Interviewer: The target is 7,8-dihydroneopterin aldolase from Hyphomicrobiales: MDRIILRDLAFFAYHGVYQEEASLGQRFYFDLDCYTDLRPAGISDDENDTVRYDHIAKRVENIVLNKRFNLIEALAEAVAKDLLTNMDKLQKVRVRVRKPAAPIAAIVKDIAVEIKRTRKDYIK

The starting binder is a nanobody: QVQLQESGGGLVQAGGSLRLSCAASGFTVSTAQMGWYRQAPGKEREFVAAIDVEGITMYADSVKGRFTISRDNAKNTVYLQMNSLKPEDTAVYYCAALRFSGGGLRGYWGQGTQVTVSS

Folding the sequences together gives this model.
């Protein structure tokens, strides 16, 4: 199935279980695959026949900056739910949330969760 | 003991520039996420800029293109270069550090330095 791809979408936000994370914030990265049929827009050259990727990015921004989660699993779930319930041309999404390993002492480049969801997961 | 000491605040005319400094002691700034935050009278404290351990920077939209965060590891100091200042940039500016130490995540704040931008 065709997909719209966003990589390294970054926001400074205050998610996490530690009080220090909630007070000081960190950079979070989002990698998205948003599945929809791209053929209609490819034929028509009409933006109304696709899902605009700038609208996808704006919706993610609103969730990340205006809500607060303890777990990046919950953050990823909220992003997937928002996209699939509010953008009806999207049939499936893959959402990866990456959190930089700094400022931790362990040798880990980043910490990430990745989920895959369909419209059926949220719309009965 | 960890300490953060801001300096370089003051009164400046709109369109002018200031450079804030944050001298750190008790840790090495390259081992922490360092950031600048500001609080205007009657408002919540807001994020301005951050530089992480890898040297990657982030900025609030309101300051992008005008402010630059940097660090000098030899002086153990973080800077905020503020250009094209506007009256709405008037605030107390705080330096802060987020680091892992002693088996836990630790946050530290400076006492703040006043920046006043007159029209």
């Amino acid at each position: 199935m065709d997909r719209i791809i966003l990589r390294d979408l970054a926001f400074f936000a205050y998610h996490g279980v530690y009080q220090e994370e909630a007070s000081l914030g960190q950079r979070f990265y989002f990698d998205l695959d948003c599945y929809t049929d791209l053929r209609p827009a490819g034929i028509s050259d009409d933006e109304n026949d696709t899902v605009r990727y700038d609208h996808i990015a704006k919706r993610v921004e609103n969730i990340v900056l205006n809500k607060r989660f303890n777990l990046i699993e919950a953050l990823a779930e909220a992003v997937a739910k928002d996209l699939l319930t509010n953008m009806d041309k999207l049939q499936k999404v893959r959402v990866r949330v990456r959190k930089p390993a700094a400022p931790i002492a362990a040798i880990v480049k980043d910490i990430a969760v990745e989920i895959k969801r369909t419209r059926k997961d949220y719309i009965k | 003991q960890v300490q953060l000491q801001e300096s370089g605040g003051g009164l400046v005319q709109a369109g002018g520039s200031l450079r804030l400094s944050c001298a750190a002691s008790g840790f090495t700034v390259s081992t922490a996420q360092m950031g600048w935050y500001r609080q205007a009278p009657g408002k919540e404290r807001e994020f301005v800029a951050a530089i992480d351990v890898e040297g990657i920077t982030m900025y609030a939209d309101s300051v992008k293109g005008r402010f630059t965060i940097s660090r000098d590891n030899a002086k153990n100091t973080v800077y905020l270069q503020m250009n094209s200042l506007k009256p709405e940039d008037t605030a107390v500016y705080y330096c802060a550090a987020l680091r892992f130490s002693g088996g836990g995540l630790r946050g530290y704040w400076g006492q703040g330095t006043q920046v006043t931008v007159s029209s």

Where does it sit?

Designer: Every structure and binding outcome here comes from computation, not experiment. Numbering runs sequentially along each chain, without an antibody scheme. CDR2 and the nearby framework cover the target's strand residues Phe12 and Arg27. CDR3 reaches the target's helix at Glu20 and Leu24 and its loop around Pro103.

Interviewer: Does M58F, in CDR2, hurt binding?

Designer: Yes, it hurts predicted binding. The ring keeps methionine's contacts with target Phe11, Phe12 and Arg27 and adds Ala10. However, binder Leu98 loses target Glu20 and Gln26, which may offset the gain.

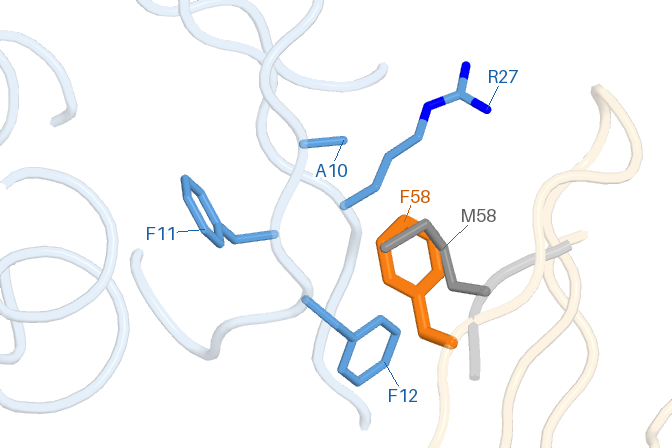
M58F beside target Ala10, Phe11, Phe12 and Arg27, with the old side chain gray, the new one orange and target residues blue. Dashes in these pictures mark polar contacts in a single prediction; the description keeps to bonds found in a majority of the models.

Interviewer: Estimate whether G107Y, in CDR3, improves, impairs or maintains binding.

Designer: It likely impairs it severely. Glycine only grazes target Glu20 and Leu24, and the variant has no reliable pose. There may be too little room for a ring beside that helix.

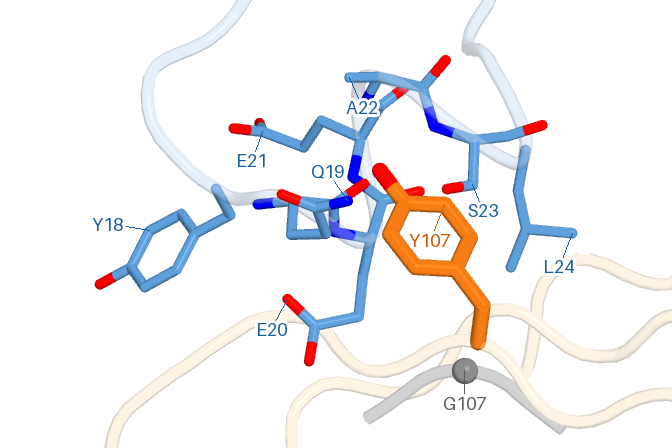
G107Y laid onto the earlier design's pose, beside target Tyr18 through Leu24.

Interviewer: Would I56V with M58F make the binder better?

Designer: Probably not; it looks worse. Both CDR2 positions keep their contacts, and binder Glu54 gains a salt bridge to target Arg27, while binder Leu98 loses target Gln26. That gives no clear explanation.

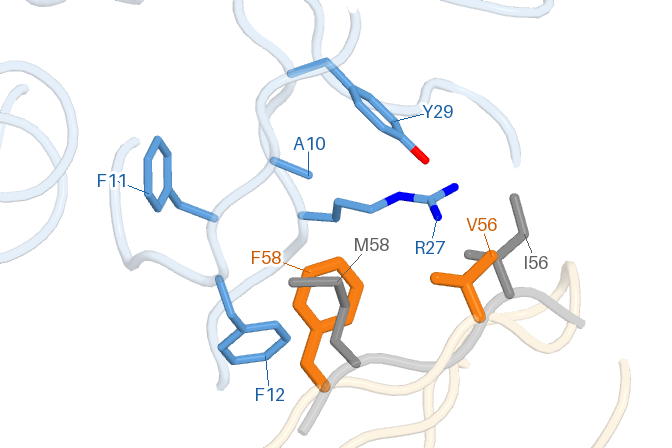
I56V and M58F near target Phe11, Phe12, Arg27 and Tyr29.

Interviewer: Do V53R and E54Y, also in CDR2, hurt binding?

Designer: No, they are predicted to help, and this becomes the best design so far. Binder Val53 rests against target Ala102, whereas Arg53 hydrogen-bonds to its backbone. Binder Glu54 hardly reaches target Lys109, whereas Tyr54 bonds to the backbone of target Val108. Long hydrogen-bonding side chains seem to suit this loop's available backbone, though neither mutation can take sole credit.

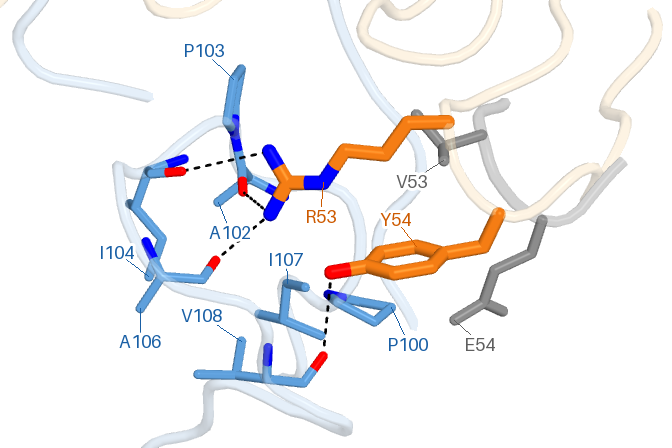
V53R and E54Y beside the target loop containing Ala102, Ala106 and Val108.

Interviewer: Building on that, what is your estimate for D52T, A96L, F100M and G107K together?

Designer: They likely impair binding greatly, leaving no dependable pose. Beforehand, binder Asp52 forms a salt bridge with target Arg27, binder Phe100 lies on target Pro103, Ile104 and Ala105, and the two small CDR3 residues skim target Leu24. Lost charge pairing, altered packing or crowding could each contribute.

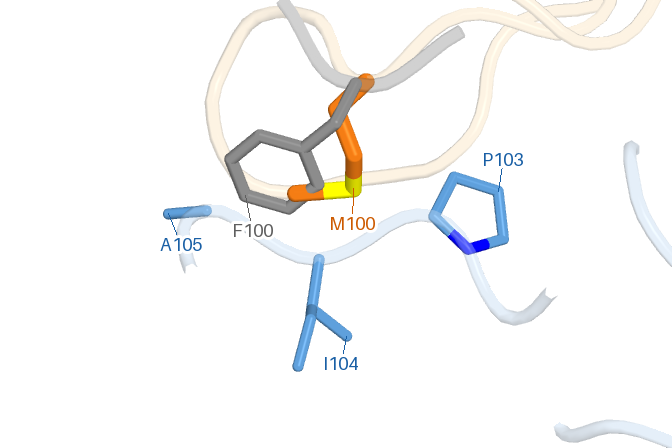
F100M laid onto the earlier design's pose, with target Pro103, Ile104 and Ala105.

Interviewer: Would M58F make the binder better with Arg53 and Tyr54 in place?

Designer: Probably, yes, and it is carried forward. Either side chain touches target Ala10, Phe11, Phe12 and Arg27, so the contacts don't explain the reversal. A ring may fit this aromatic patch well only in some CDR2 settings. A mutation's value can depend on its neighbours.

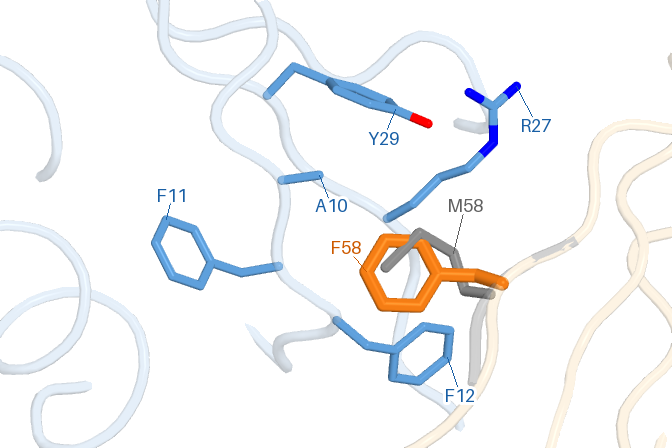
M58F among target Ala10, Phe11, Phe12, Arg27 and Tyr29.

Interviewer: Do A97W and R106Y, in CDR3, hurt binding?

Designer: Yes, predicted binding suffers badly. The original residues lightly brush target Leu24 and Glu20, respectively, and the variant cannot be placed with confidence. Tryptophan may be too bulky there, but this pair doesn't isolate it.

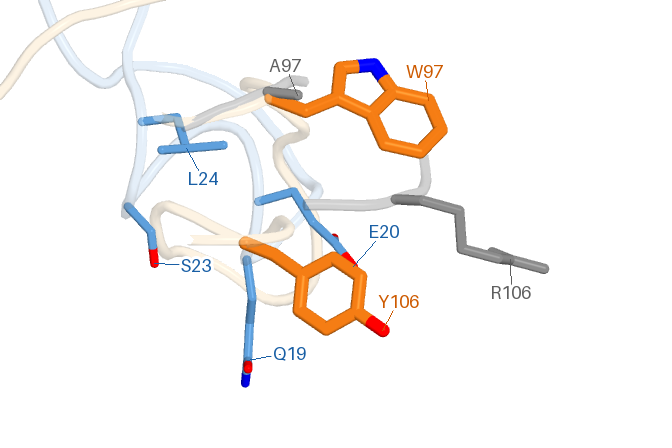
A97W and R106Y laid onto the earlier design's pose, near target Glu20 and Leu24.

Interviewer: What do you expect from Q33Y, D52A, F58Y and G107K?

Designer: Binding is likely much impaired, with no trustworthy pose. The mutations replace CDR1's Gln33, which hydrogen-bonds to the backbone of target Gly25, and remove the charge paired with target Arg27. They also add a hydroxyl at the aromatic patch and bulk beside the helix. Their effects can't be separated.

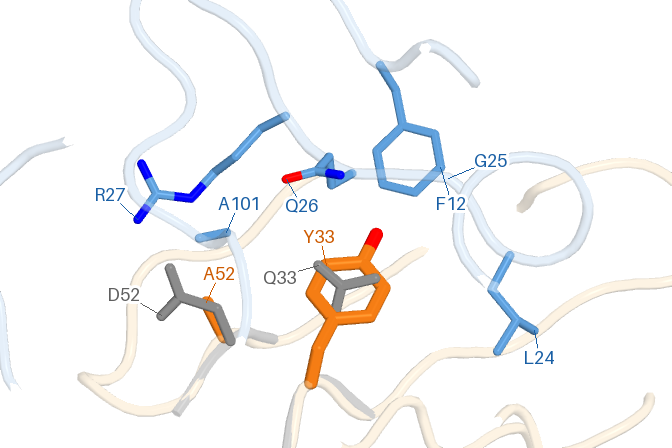
Q33Y and D52A laid onto the earlier design's pose, near target Gly25, Arg27 and Ala101.

Interviewer: Would A50I with I56F, in CDR2, make the binder better?

Designer: Probably not; it looks worse. Binder position 50 keeps target Phe12 and adds Arg27, which position 56 still touches. Binder Arg53 loses a hydrogen bond to the backbone of target Ala106. Two larger side chains around one arginine may nudge CDR2 out of place.

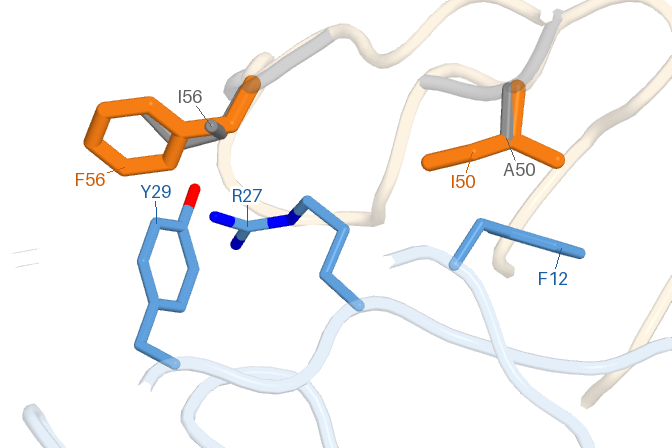
A50I and I56F beside target Phe12, Arg27 and Tyr29.

Interviewer: Do I56V and G104V hurt binding?

Designer: No, predicted binding is essentially unchanged, and the best design so far stands. The shorter Val56 still reaches target Arg27, and CDR3 position 104 has no lasting contact either way. Binder Leu98 loses target Pro103 and binder Leu105 loses target Glu21, at no apparent cost.

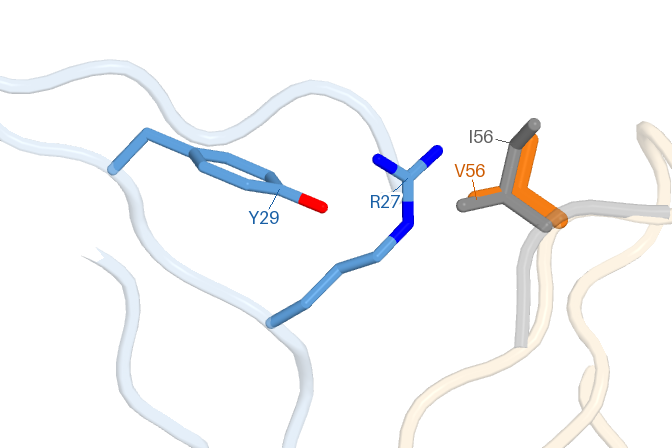
I56V beside target Arg27 and Tyr29.

Interviewer: Estimate the effect of L98V with L105I, in CDR3.

Designer: They likely maintain binding, and aren't kept. Binder Val98 gives up target Glu20 but holds Leu24 and Pro103. Binder Ile105 gives up target Glu21 but holds Tyr18, Glu20 and Pro103. Preserving the hydrophobic contacts appears to be enough.

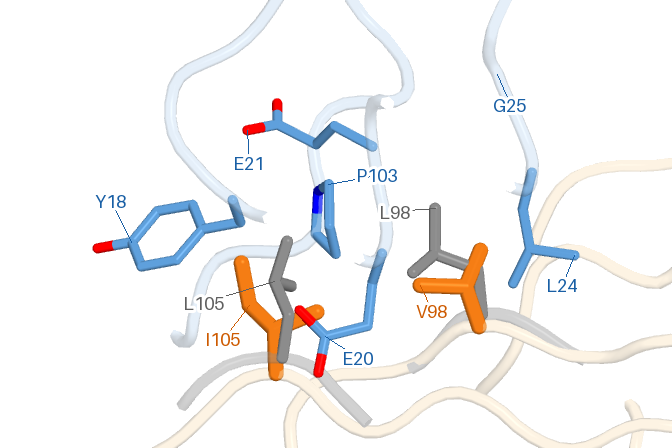
L98V and L105I among target Tyr18, Glu20, Glu21, Leu24 and Pro103.

Interviewer: Would S101T make the binder better?

Designer: Probably not; it looks worse. Neither side chain at this CDR3 position consistently meets the target. Binder Leu98 loses target Pro103, but that also happens in a neutral variant, so the contacts leave this unexplained.

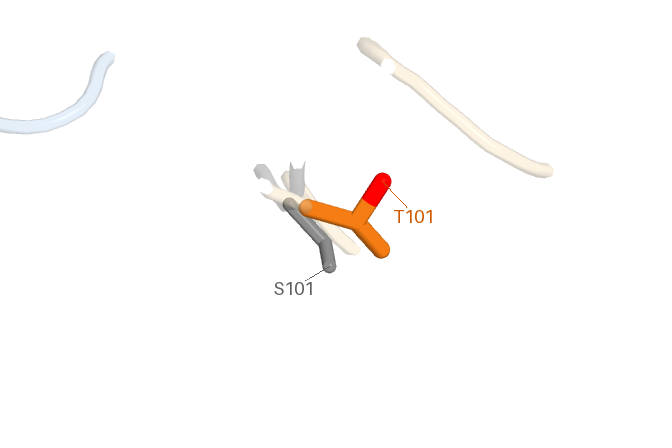
S101T, with no target residue close enough to draw.

Interviewer: Does R106Y alone hurt binding?

Designer: No, modelled binding is about the same, and it isn't adopted here. Both side chains only skim target Glu20, and binder Leu98 again loses target Pro103. This suggests the earlier pair's large drop comes from A97W or from the combination.

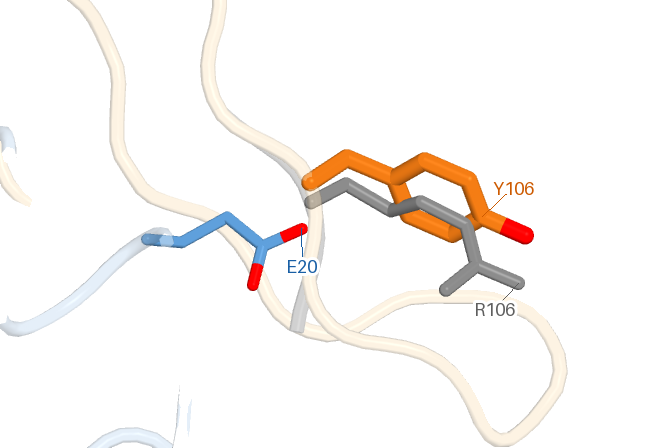
R106Y near target Glu20.

Interviewer: Does F100I improve, impair or maintain binding?

Designer: It likely impairs it. Isoleucine still meets target Pro103, Ile104 and Ala105, while binder Leu105 loses target Glu21. A flat ring plausibly covers that loop better than a smaller, branched side chain.

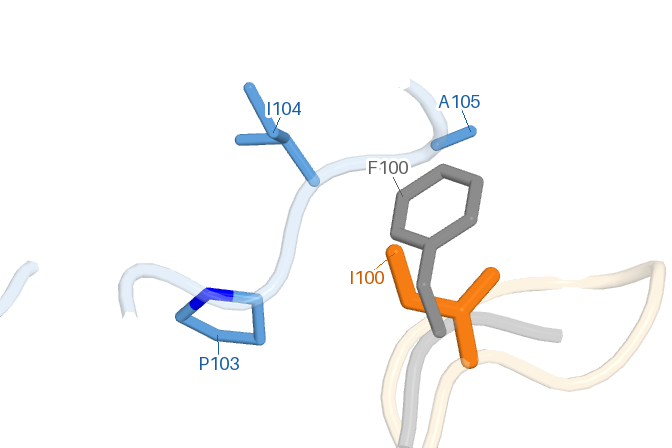
F100I against target Pro103, Ile104 and Ala105.

Interviewer: Would I56V, T57P, G104V and R106Y together make the binder better?

Designer: Probably, yes, and all four are kept. Binder Val56 stays on target Arg27, position 106 still grazes target Glu20, and positions 57 and 104 make no stable contact before or after. The binder even loses the links from its Arg53, Leu98 and Leu105 to target Ala106, Pro103 and Glu21, respectively, so contacts don't explain the gain. Proline might stiffen CDR2, but no variant tests it alone.

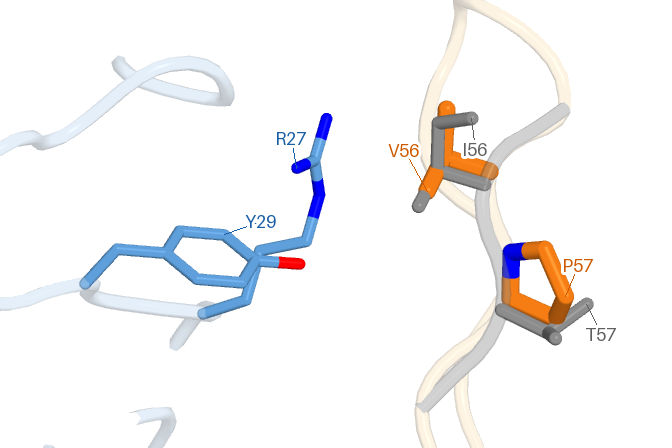
I56V and T57P near target Arg27 and Tyr29.

Interviewer: Do F58M and F100Y hurt binding?

Designer: Yes, they are predicted to. Binder position 58 keeps target Ala10, Phe11, Phe12 and Arg27, and position 100 keeps target Pro103 through Ala105. Losing one ring or adding a hydroxyl to the other could worsen the fit.

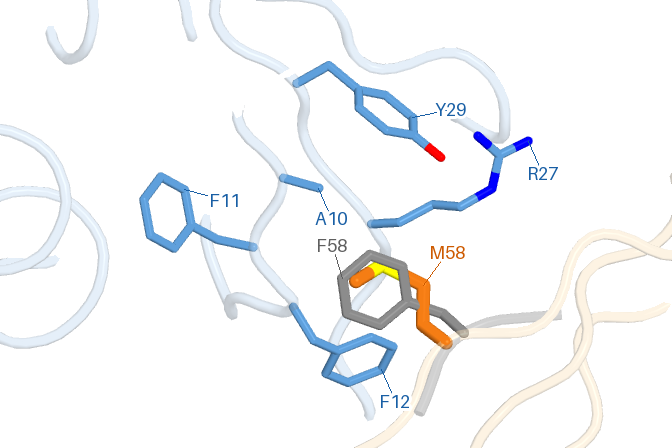
F58M beside target Ala10, Phe11, Phe12 and Arg27.

Interviewer: Which design is best overall?

Designer: The one carrying V53R, E54Y, I56V, T57P, M58F, G104V and R106Y. It has a confidently modelled interface and is predicted to bind far better than the start: QVQLQESGGGLVQAGGSLRLSCAASGFTVSTAQMGWYRQAPGKEREFVAAIDRYGVPFYADSVKGRFTISRDNAKNTVYLQMNSLKPEDTAVYYCAALRFSGGVLYGYWGQGTQVTVSS

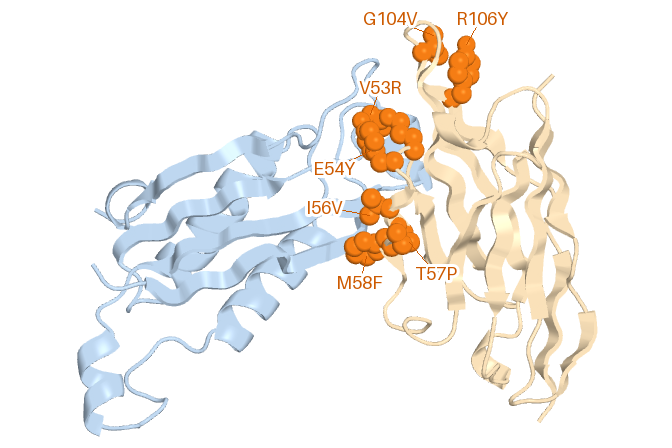
The final complex, with the target pale blue, the binder pale orange and side chains that differ from the start as orange spheres.

Interviewer: What does this target want from a binder?

Designer: At the target's strands, the predictions favor binder Asp52 pairing with target Arg27, and binder Phe47, Ala50 and Phe58 around target Phe12. Phe58 helps only once binder Arg53 and Tyr54 are present, hydrogen-bonding to the target's loop backbone. On that same loop, phenylalanine is favored at binder position 100.

Near the helix, the favored design keeps binder Gln33 and Tyr37 bonded to the backbone of target Gly25 and Leu24, with binder Trp109 against that leucine. Binder positions 56, 98 and 105 accept modest aliphatic swaps. The predictions argue against bulk at binder position 107, probably also at 97, against enlarging 50 and 56 together, and against threonine at 101.